The target is a histidine triad hydrolase from Chloropicon, possibly a single domain of it.

Target sequence: MAPIETEEGFEVWPQLSDSKHVVCKWKLSTVYMMDDTNYPCWLVLVPRRKGAEEISDLSENDQQELMREMMKASNALKSLFNPAKMNIAAIGNMCRQLHIHVTARTTEDPSWPGPCYGLPMKKFDEAGLAKMLETLRAKFDE

Starting minibinder, the first baseline: GMTPKEDKEWDFKKERMEELAALIDKLQKQIEAVGPGGAESEKLEKELDAAQAEYADLALQLF

Backbone model:
Amino acid sequence: MAPIETEEGFEVWPQLSDSKHVVCKWKLSTVYMMDDTNYPCWLVLVPRRKGAEEISDLSENDQQELMREMMKASNALKSLFNPAKMNIAAIGNMCRQLHIHVTARTTEDPSWPGPCYGLPMKKFDEAGLAKMLETLRAKFDE
Amino acid sequence: GMTPKEDKEWDFKKERMEELAALIDKLQKQIEAVGPGGAESEKLEKELDAAQAEYADLALQLF
Repeated sequence: MAPIETEEGFEVWPQLSDSKHVVCKWKLSTVYMMDDTNYPCWLVLVPRRKGAEEISDLSENDQQELMREMMKASNALKSLFNPAKMNIAAIGNMCRQLHIHVTARTTEDPSWPGPCYGLPMKKFDEAGLAKMLETLRAKFDE
Repeated sequence: GMTPKEDKEWDFKKERMEELAALIDKLQKQIEAVGPGGAESEKLEKELDAAQAEYADLALQLF
């Protein structure tokens, strides 16, 4: 089956938008931020392609665009937060709608040196959320 | 989207995780209040460890 190359009919799954904030929309992906202050910043990129569950379900052009967007996210977080490492992952064993985690990590974060997916989230307060979204949106507009 | 069965399973796990997060917070506060180095503290720490392990197992399934 030929991959879909438009965002027609795409809707984000509620399970995927849950506990996240929309930062912006890029050419291919909507960029979310996890509501979790345990880490410097944790983004989730969601390609707007109906029915996509794996990166390989995307057209070759969209796969290349996704790589560009992953690098844009990763490089921005490196510039803003100077993390010890970036972690990038596509998991989705239950929430199968394709999404890419892009997380800045420090040696002091509560999950270090393990992956960051197993701890309770520490939510942003209103002021902290607004400031982080402003910072990210300004960075992505450069 | 998810099938109805998958959606119910997701909802159940999310609800359990919320219960566990509240329990973890409660246990951490109780441990802080009791102080280290005693049978009460050790019992609370074991309960905390169990709750954290269950939370992590569920959380790893949902990402």

All structures and binding outcomes here are computed predictions, not measurements.

Would G1L/E6Y/E9V/K13Y help or hurt the interaction with the target? The binder's Gly1 grazes target Trp13, its Glu6 forms a salt bridge with target Arg96, and its Glu9 and Lys13 lie against target Met94.

Prediction: Hurt. No reliable bound pose emerges, so the new contacts are unknown. Removing the salt bridge may contribute.

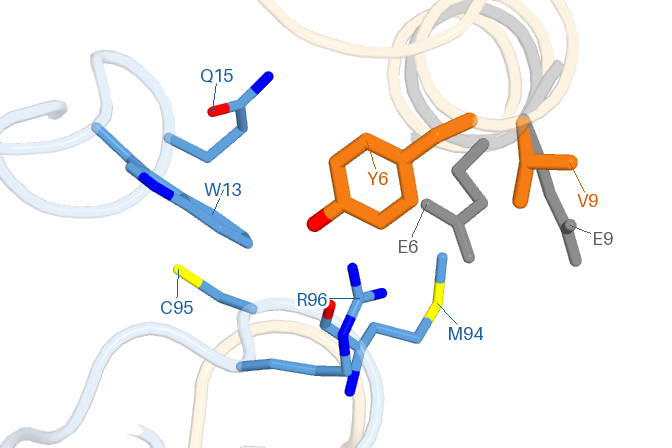
E6Y/E9V, overlaid on the baseline's pose near target Gln15, Met94 and Arg96, with old side chains gray, new ones orange and target residues blue. These views use one predicted model apiece and draw its polar contacts as dashes; a bond that most other predictions lack is treated as absent in the text.

Would the M2Q/E6Q/L60I/F63W candidate be predicted to bind less well than the baseline? Binder Met2 nestles against target Trp13, Gln15 and Cys95, while binder Glu6 and Leu60 meet target Arg96 and Tyr117, respectively. The binder's C-terminal Phe63 sits among target Met34, Trp42, His101 and Tyr117, its backbone hydrogen-bonded to Gly92, His99 and His101.

Prediction: Yes, less well. Gln2 keeps only target Trp13, the Arg96 salt bridge disappears, and Ile60 makes only glancing contact. Trp63 gains target Met121 but loses the Trp42 and His101 packing and the Gly92 bond. New hydrogen bonds to target Ser19 and Met94 apparently cannot compensate.

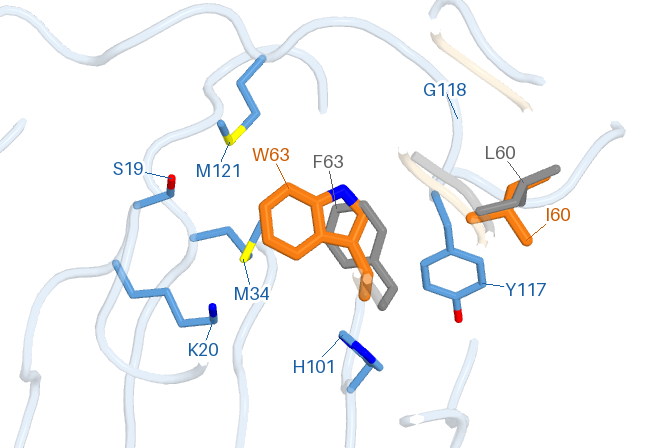
L60I/F63W near target Met34, His101, Tyr117 and Met121.

Does E15A hurt predicted binding? Glu15, in the binder's first helix, has no lasting contact with the target.

Prediction: No, binding is essentially unchanged. Alanine makes no stable contact either, which probably explains the indifference. The baseline stays.

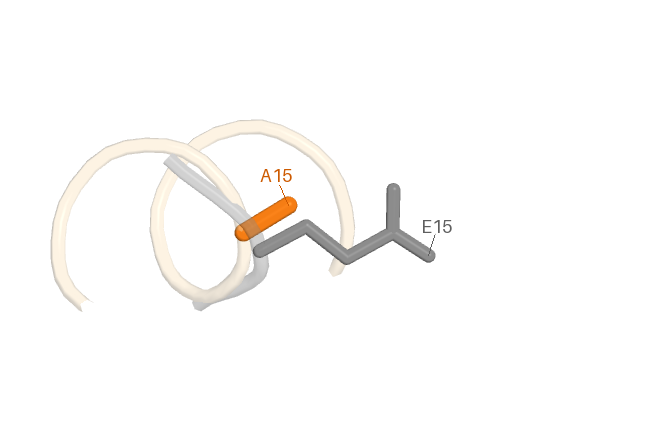
E15A, with no target residue close enough to show.

Could E9K/A56V/Q61E/F63Y cost the binder some of its modelled grip? Its Glu9 rests on target Met94, which its Gln61 just brushes. Binder Ala56 lies against target Gly118, and Phe63 occupies the pocket around target Trp42.

Prediction: Yes, the grip loosens. The candidate cannot be placed with confidence. Crowding by the larger valine or tyrosine is possible, but no single change can be blamed.

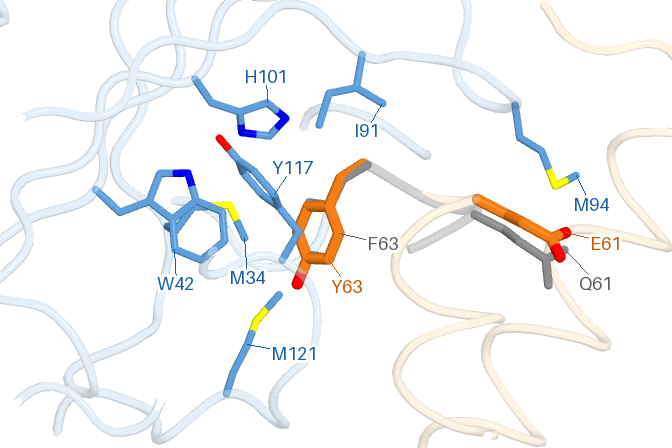
Q61E/F63Y near target Met34, Trp42, Met94, His101 and Tyr117.

Would E9G/I24M/A56P/F63R help or hurt the interaction? Binder Glu9, Ala56 and Phe63 contact target Met94, Gly118 and the Trp42 pocket, respectively, while binder Ile24 skims target Pro120.

Prediction: Hurt. Gly9, Met24 and Pro56 scarcely reach the target. Arg63 stays in the pocket, giving up target Met34 and Gly92 but hydrogen-bonding to the Tyr117 backbone. Despite some gains elsewhere, binder Met2 loses target Gln15 and Cys95, and the Arg96 salt bridge breaks. Glycine and proline both tend to destabilize helices, which could explain these distant effects.

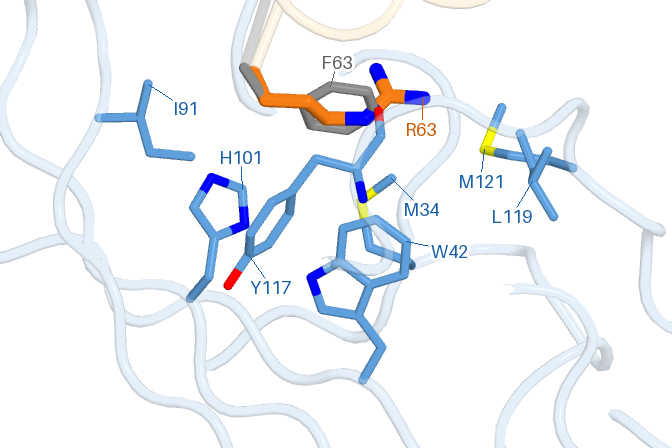
F63R among target Met34, Trp42, His101 and Tyr117.

Would the A21R/Y55F candidate be expected to bind less well than the baseline? Binder Ala21 touches target Pro120, and binder Tyr55 lies along the target loop of Gly118, Leu119 and Pro120.

Prediction: No, about as well. Both new residues keep the same partners, suggesting that neither adds anything useful. The changes are not kept.

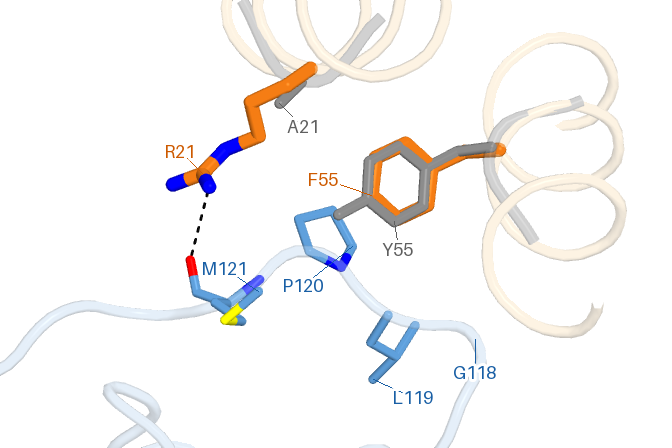
A21R/Y55F beside target Gly118, Leu119 and Pro120.

Does Y55F alone hurt predicted binding? It removes the hydroxyl from the binder tyrosine covering that same target loop.

Prediction: No, binding is much the same. Phe55 still covers target Gly118, Leu119 and Pro120, so the ring probably matters more than the hydroxyl. The baseline keeps tyrosine.

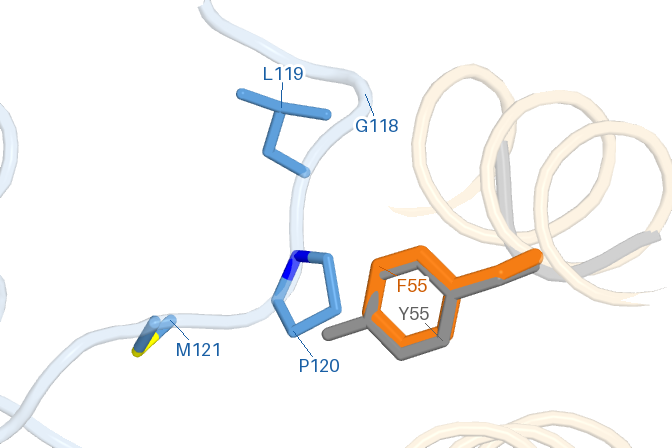
Y55F beside target Gly118, Leu119 and Pro120.

Could Y55K/F63H cost the binder some of its modelled grip? It replaces the rings that contact the target's Gly118 to Pro120 loop and its Trp42 pocket.

Prediction: Yes, the grip loosens. Lys55 reaches only target Pro120, and binder Ala56 loses target Gly118. His63 makes the contacts that Arg63 does, without target Met34 or Gly92. Thinner coverage of the loop is a plausible cause, though the two changes are not separated.

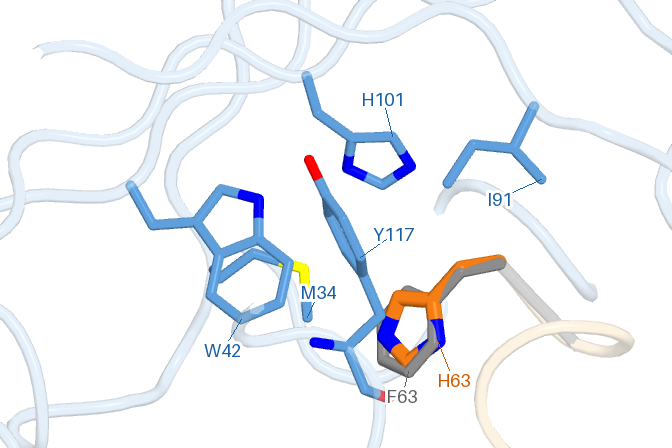
F63H among target Met34, Trp42, His101 and Tyr117.

Would M2R help or hurt the interaction? Met2, in the binder's N-terminal loop, tucks against target Trp13, Gln15 and Cys95.

Prediction: Hurt. This change alone leaves the binder without a dependable pose. The patch likely suits a flexible, nonpolar side chain better than a charged one.

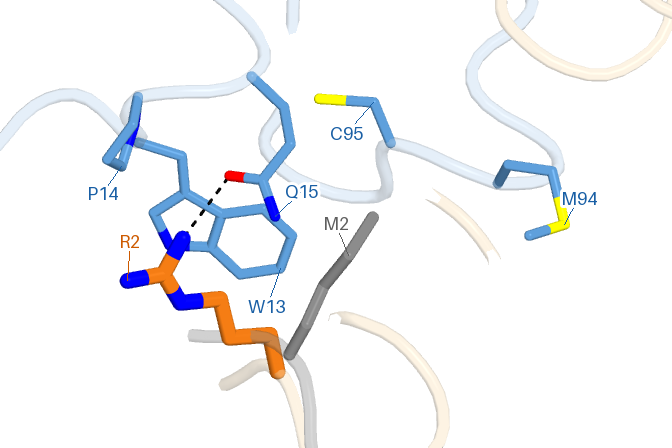
M2R near target Trp13, Gln15 and Cys95.

Would the D7N/L60Y candidate be predicted to bind less well than the baseline? Binder Asp7 hydrogen-bonds to target Gln15, and Leu60, in the binder's second helix, leans on target Tyr117.

Prediction: No, it is expected to bind better, and it becomes the baseline. Asn7 keeps the hydrogen bond, while Tyr60 spans target Tyr117 and Gly118. The broad ring may cover the loop more fully, though removing the charge at position 7 could also contribute.

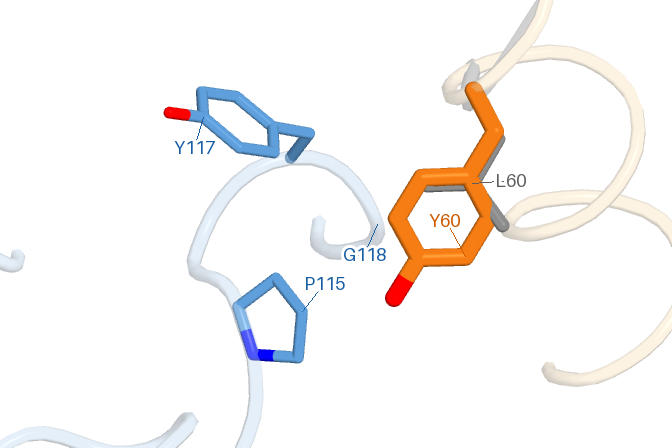
L60Y beside target Pro115, Tyr117 and Gly118.

Does F63K hurt predicted binding? The binder's Phe63 ring contacts target Met34, Trp42, His101 and Tyr117, and its backbone bonds to target Gly92, His99 and His101.

Prediction: No, it helps, and F63K joins the baseline. Lys63 gives up target Met34 and Gly92, keeps the other contacts, and adds a hydrogen bond to the target's Tyr117 backbone. A slender chain with a positive tip may suit this aromatic pocket. Arg63 and His63 make the same contacts in candidates predicted to be weaker, so their companion changes may be at fault there.

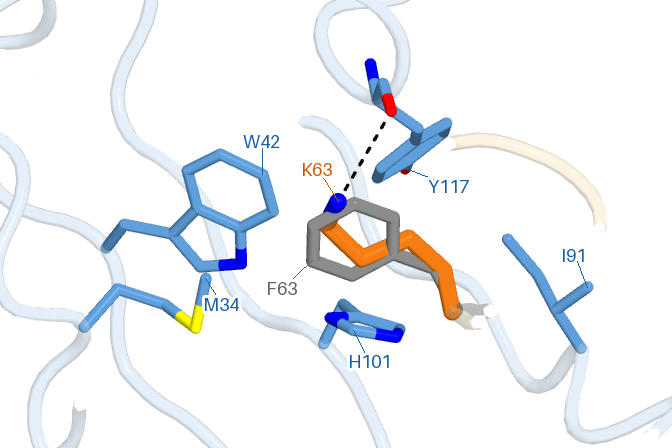
F63K among target Met34, Trp42, His101 and Tyr117.

Could G1S/N7E/A33E/Y60L cost the binder some of its modelled grip? Its Gly1 grazes target Trp13, its Asn7 bonds to target Gln15, and its Ala33 has no regular partner. In this baseline, binder Tyr60 covers target Pro115, Tyr117 and Gly118.

Prediction: No, the grip stays about as before, and the baseline stands. Ser1 and Glu33 add no contacts, Glu7 loses the hydrogen bond, and Leu60 retains only target Tyr117. The contacts do not explain why these losses cost so little.

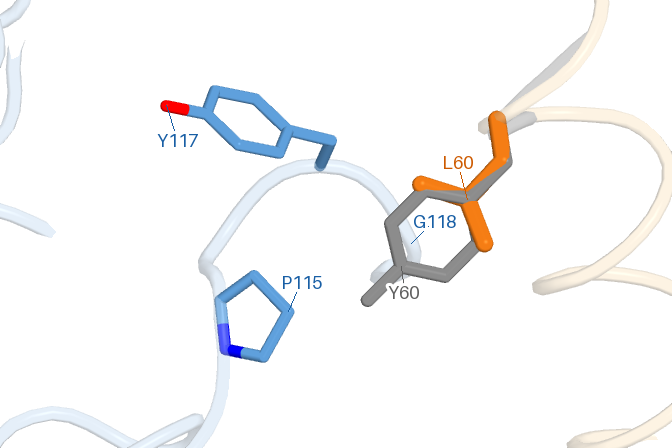
Y60L beside target Pro115, Tyr117 and Gly118.

Would M2N/N7S/L62G/K63E help or hurt the interaction? Binder Met2, Asn7, Leu62 and Lys63 engage the target's Trp13 patch, Gln15, Met94 and Trp42 pocket, respectively.

Prediction: Hurt, by a large margin. No trustworthy pose remains. The candidate sheds nonpolar side chains near both ends, and negatively charged glutamate cannot donate lysine's hydrogen bond, so several losses probably add up.

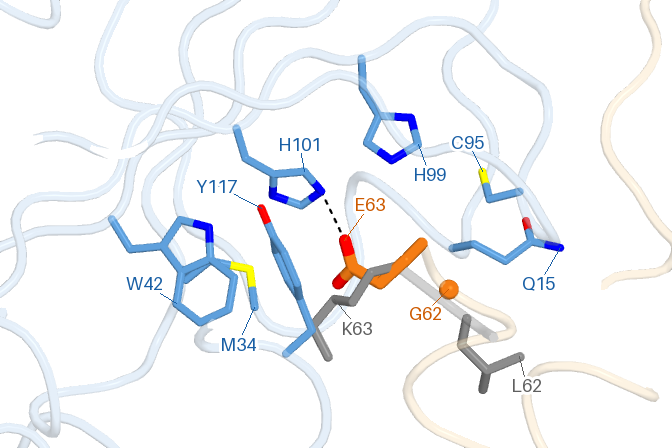
L62G/K63E near target Trp42, Cys95, His99, His101 and Tyr117.

Would the F12R/D49N/A50V/L62V candidate be expected to bind less well than the baseline? Of these binder residues, only Leu62 consistently contacts the target, at Met94.

Prediction: No, it is expected to bind better, and all four changes enter the baseline. Val62 only brushes target Met94 and Cys95, and the other three still lack stable partners, so contacts do not account for the gain. An indirect effect through overall charge or the seating of neighbouring Lys63 is conceivable.

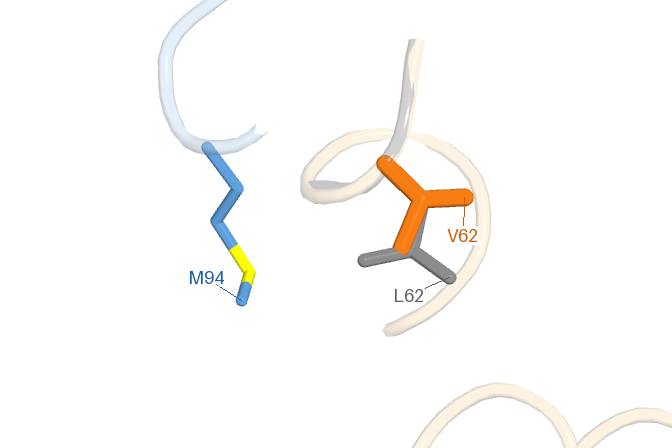
L62V beside target Met94.

Does Y55L hurt predicted binding? The binder's Tyr55 stretches across target Gly118, Leu119 and Pro120.

Prediction: Yes, it hurts binding. Leu55 holds only target Pro120, and a new contact between binder Lys63 and target Met34 does not make up the difference. Since phenylalanine is tolerated here, the loop seems to need a flat ring more than hydrophobicity alone.

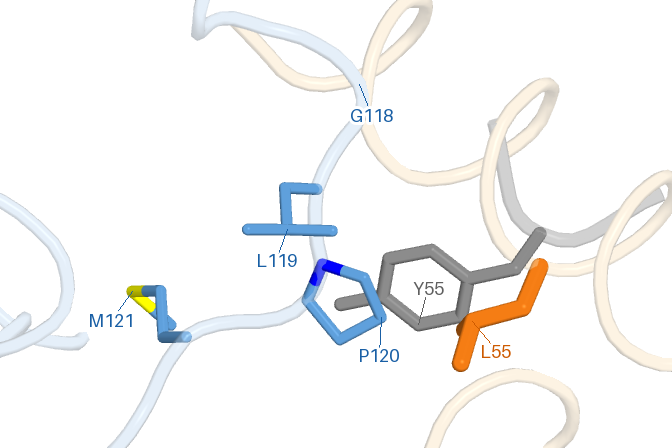
Y55L beside target Gly118, Leu119 and Pro120.

Could M2H/W10E/A21F/Y55L cost the binder some of its modelled grip? Its Met2 sits on the target's Trp13 patch, and its Trp10 covers target Gln15, Met94 and Cys95. Binder Ala21 and Tyr55 meet the target loop around Pro120.

Prediction: Yes, the grip loosens greatly, and the bound pose is uncertain. Y55L is already unfavorable alone, and replacing Met2 and Trp10 with polar residues plausibly strips packing from a second area.

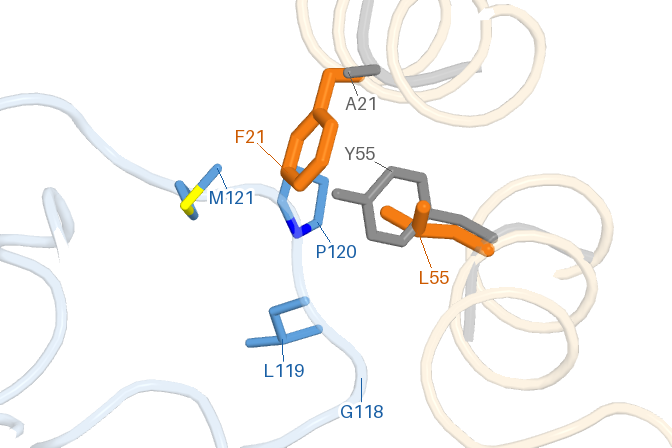
A21F/Y55L, overlaid on the baseline's pose near target Gly118, Leu119 and Pro120.

The best design overall carries D7N/F12R/D49N/A50V/L60Y/L62V/F63K. It is predicted to bind far better than the starting design, with a confidently modelled interface.

Final sequence: GMTPKENKEWDRKKERMEELAALIDKLQKQIEAVGPGGAESEKLEKELNVAQAEYADLAYQVK

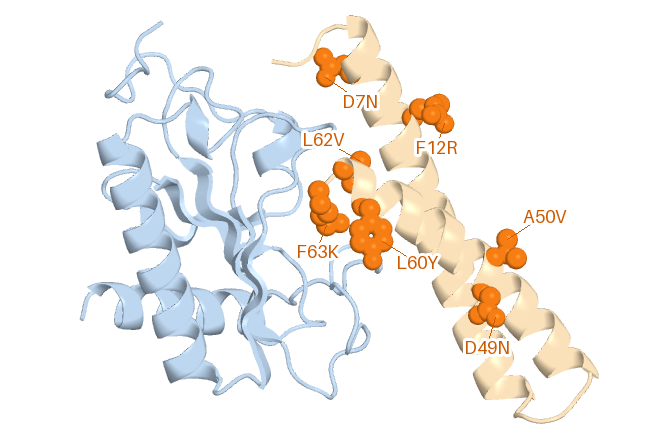
The final complex, with the target pale blue, the binder pale orange and side chains that differ from the start as orange spheres.

The predictions favor a binder that covers three areas of this target. Around target Trp13, Gln15, Met94 and Cys95, they favor nonpolar methionine at binder position 2 and probably a large ring at 10, although Trp10 is never changed alone. Binder Glu9 and Lys13 add packing against target Met94, and binder Glu6 and Lys14 form salt bridges with target Arg96 and Asp18. The hydrogen bond from position 7 appears dispensable.

Along target Tyr117 to Pro120, they favor tyrosine or phenylalanine at binder position 55. The best design also has small alanines at 56 and 59 against target Gly118 and tyrosine at 60, where leucine seems tolerable. In the pocket of target Trp42, His101 and Tyr117, they favor a terminal lysine at 63 over phenylalanine, with its backbone bonded to target His99 and His101.

The clearest things to avoid are arginine at binder position 2 and leucine at 55. On weaker evidence from combined changes, the predictions also discourage other polar residues at 2, lysine at 55, glutamate at 10 or 63, larger rings at 63, loss of the Glu6 salt bridge, and glycine or proline within the contacting helices.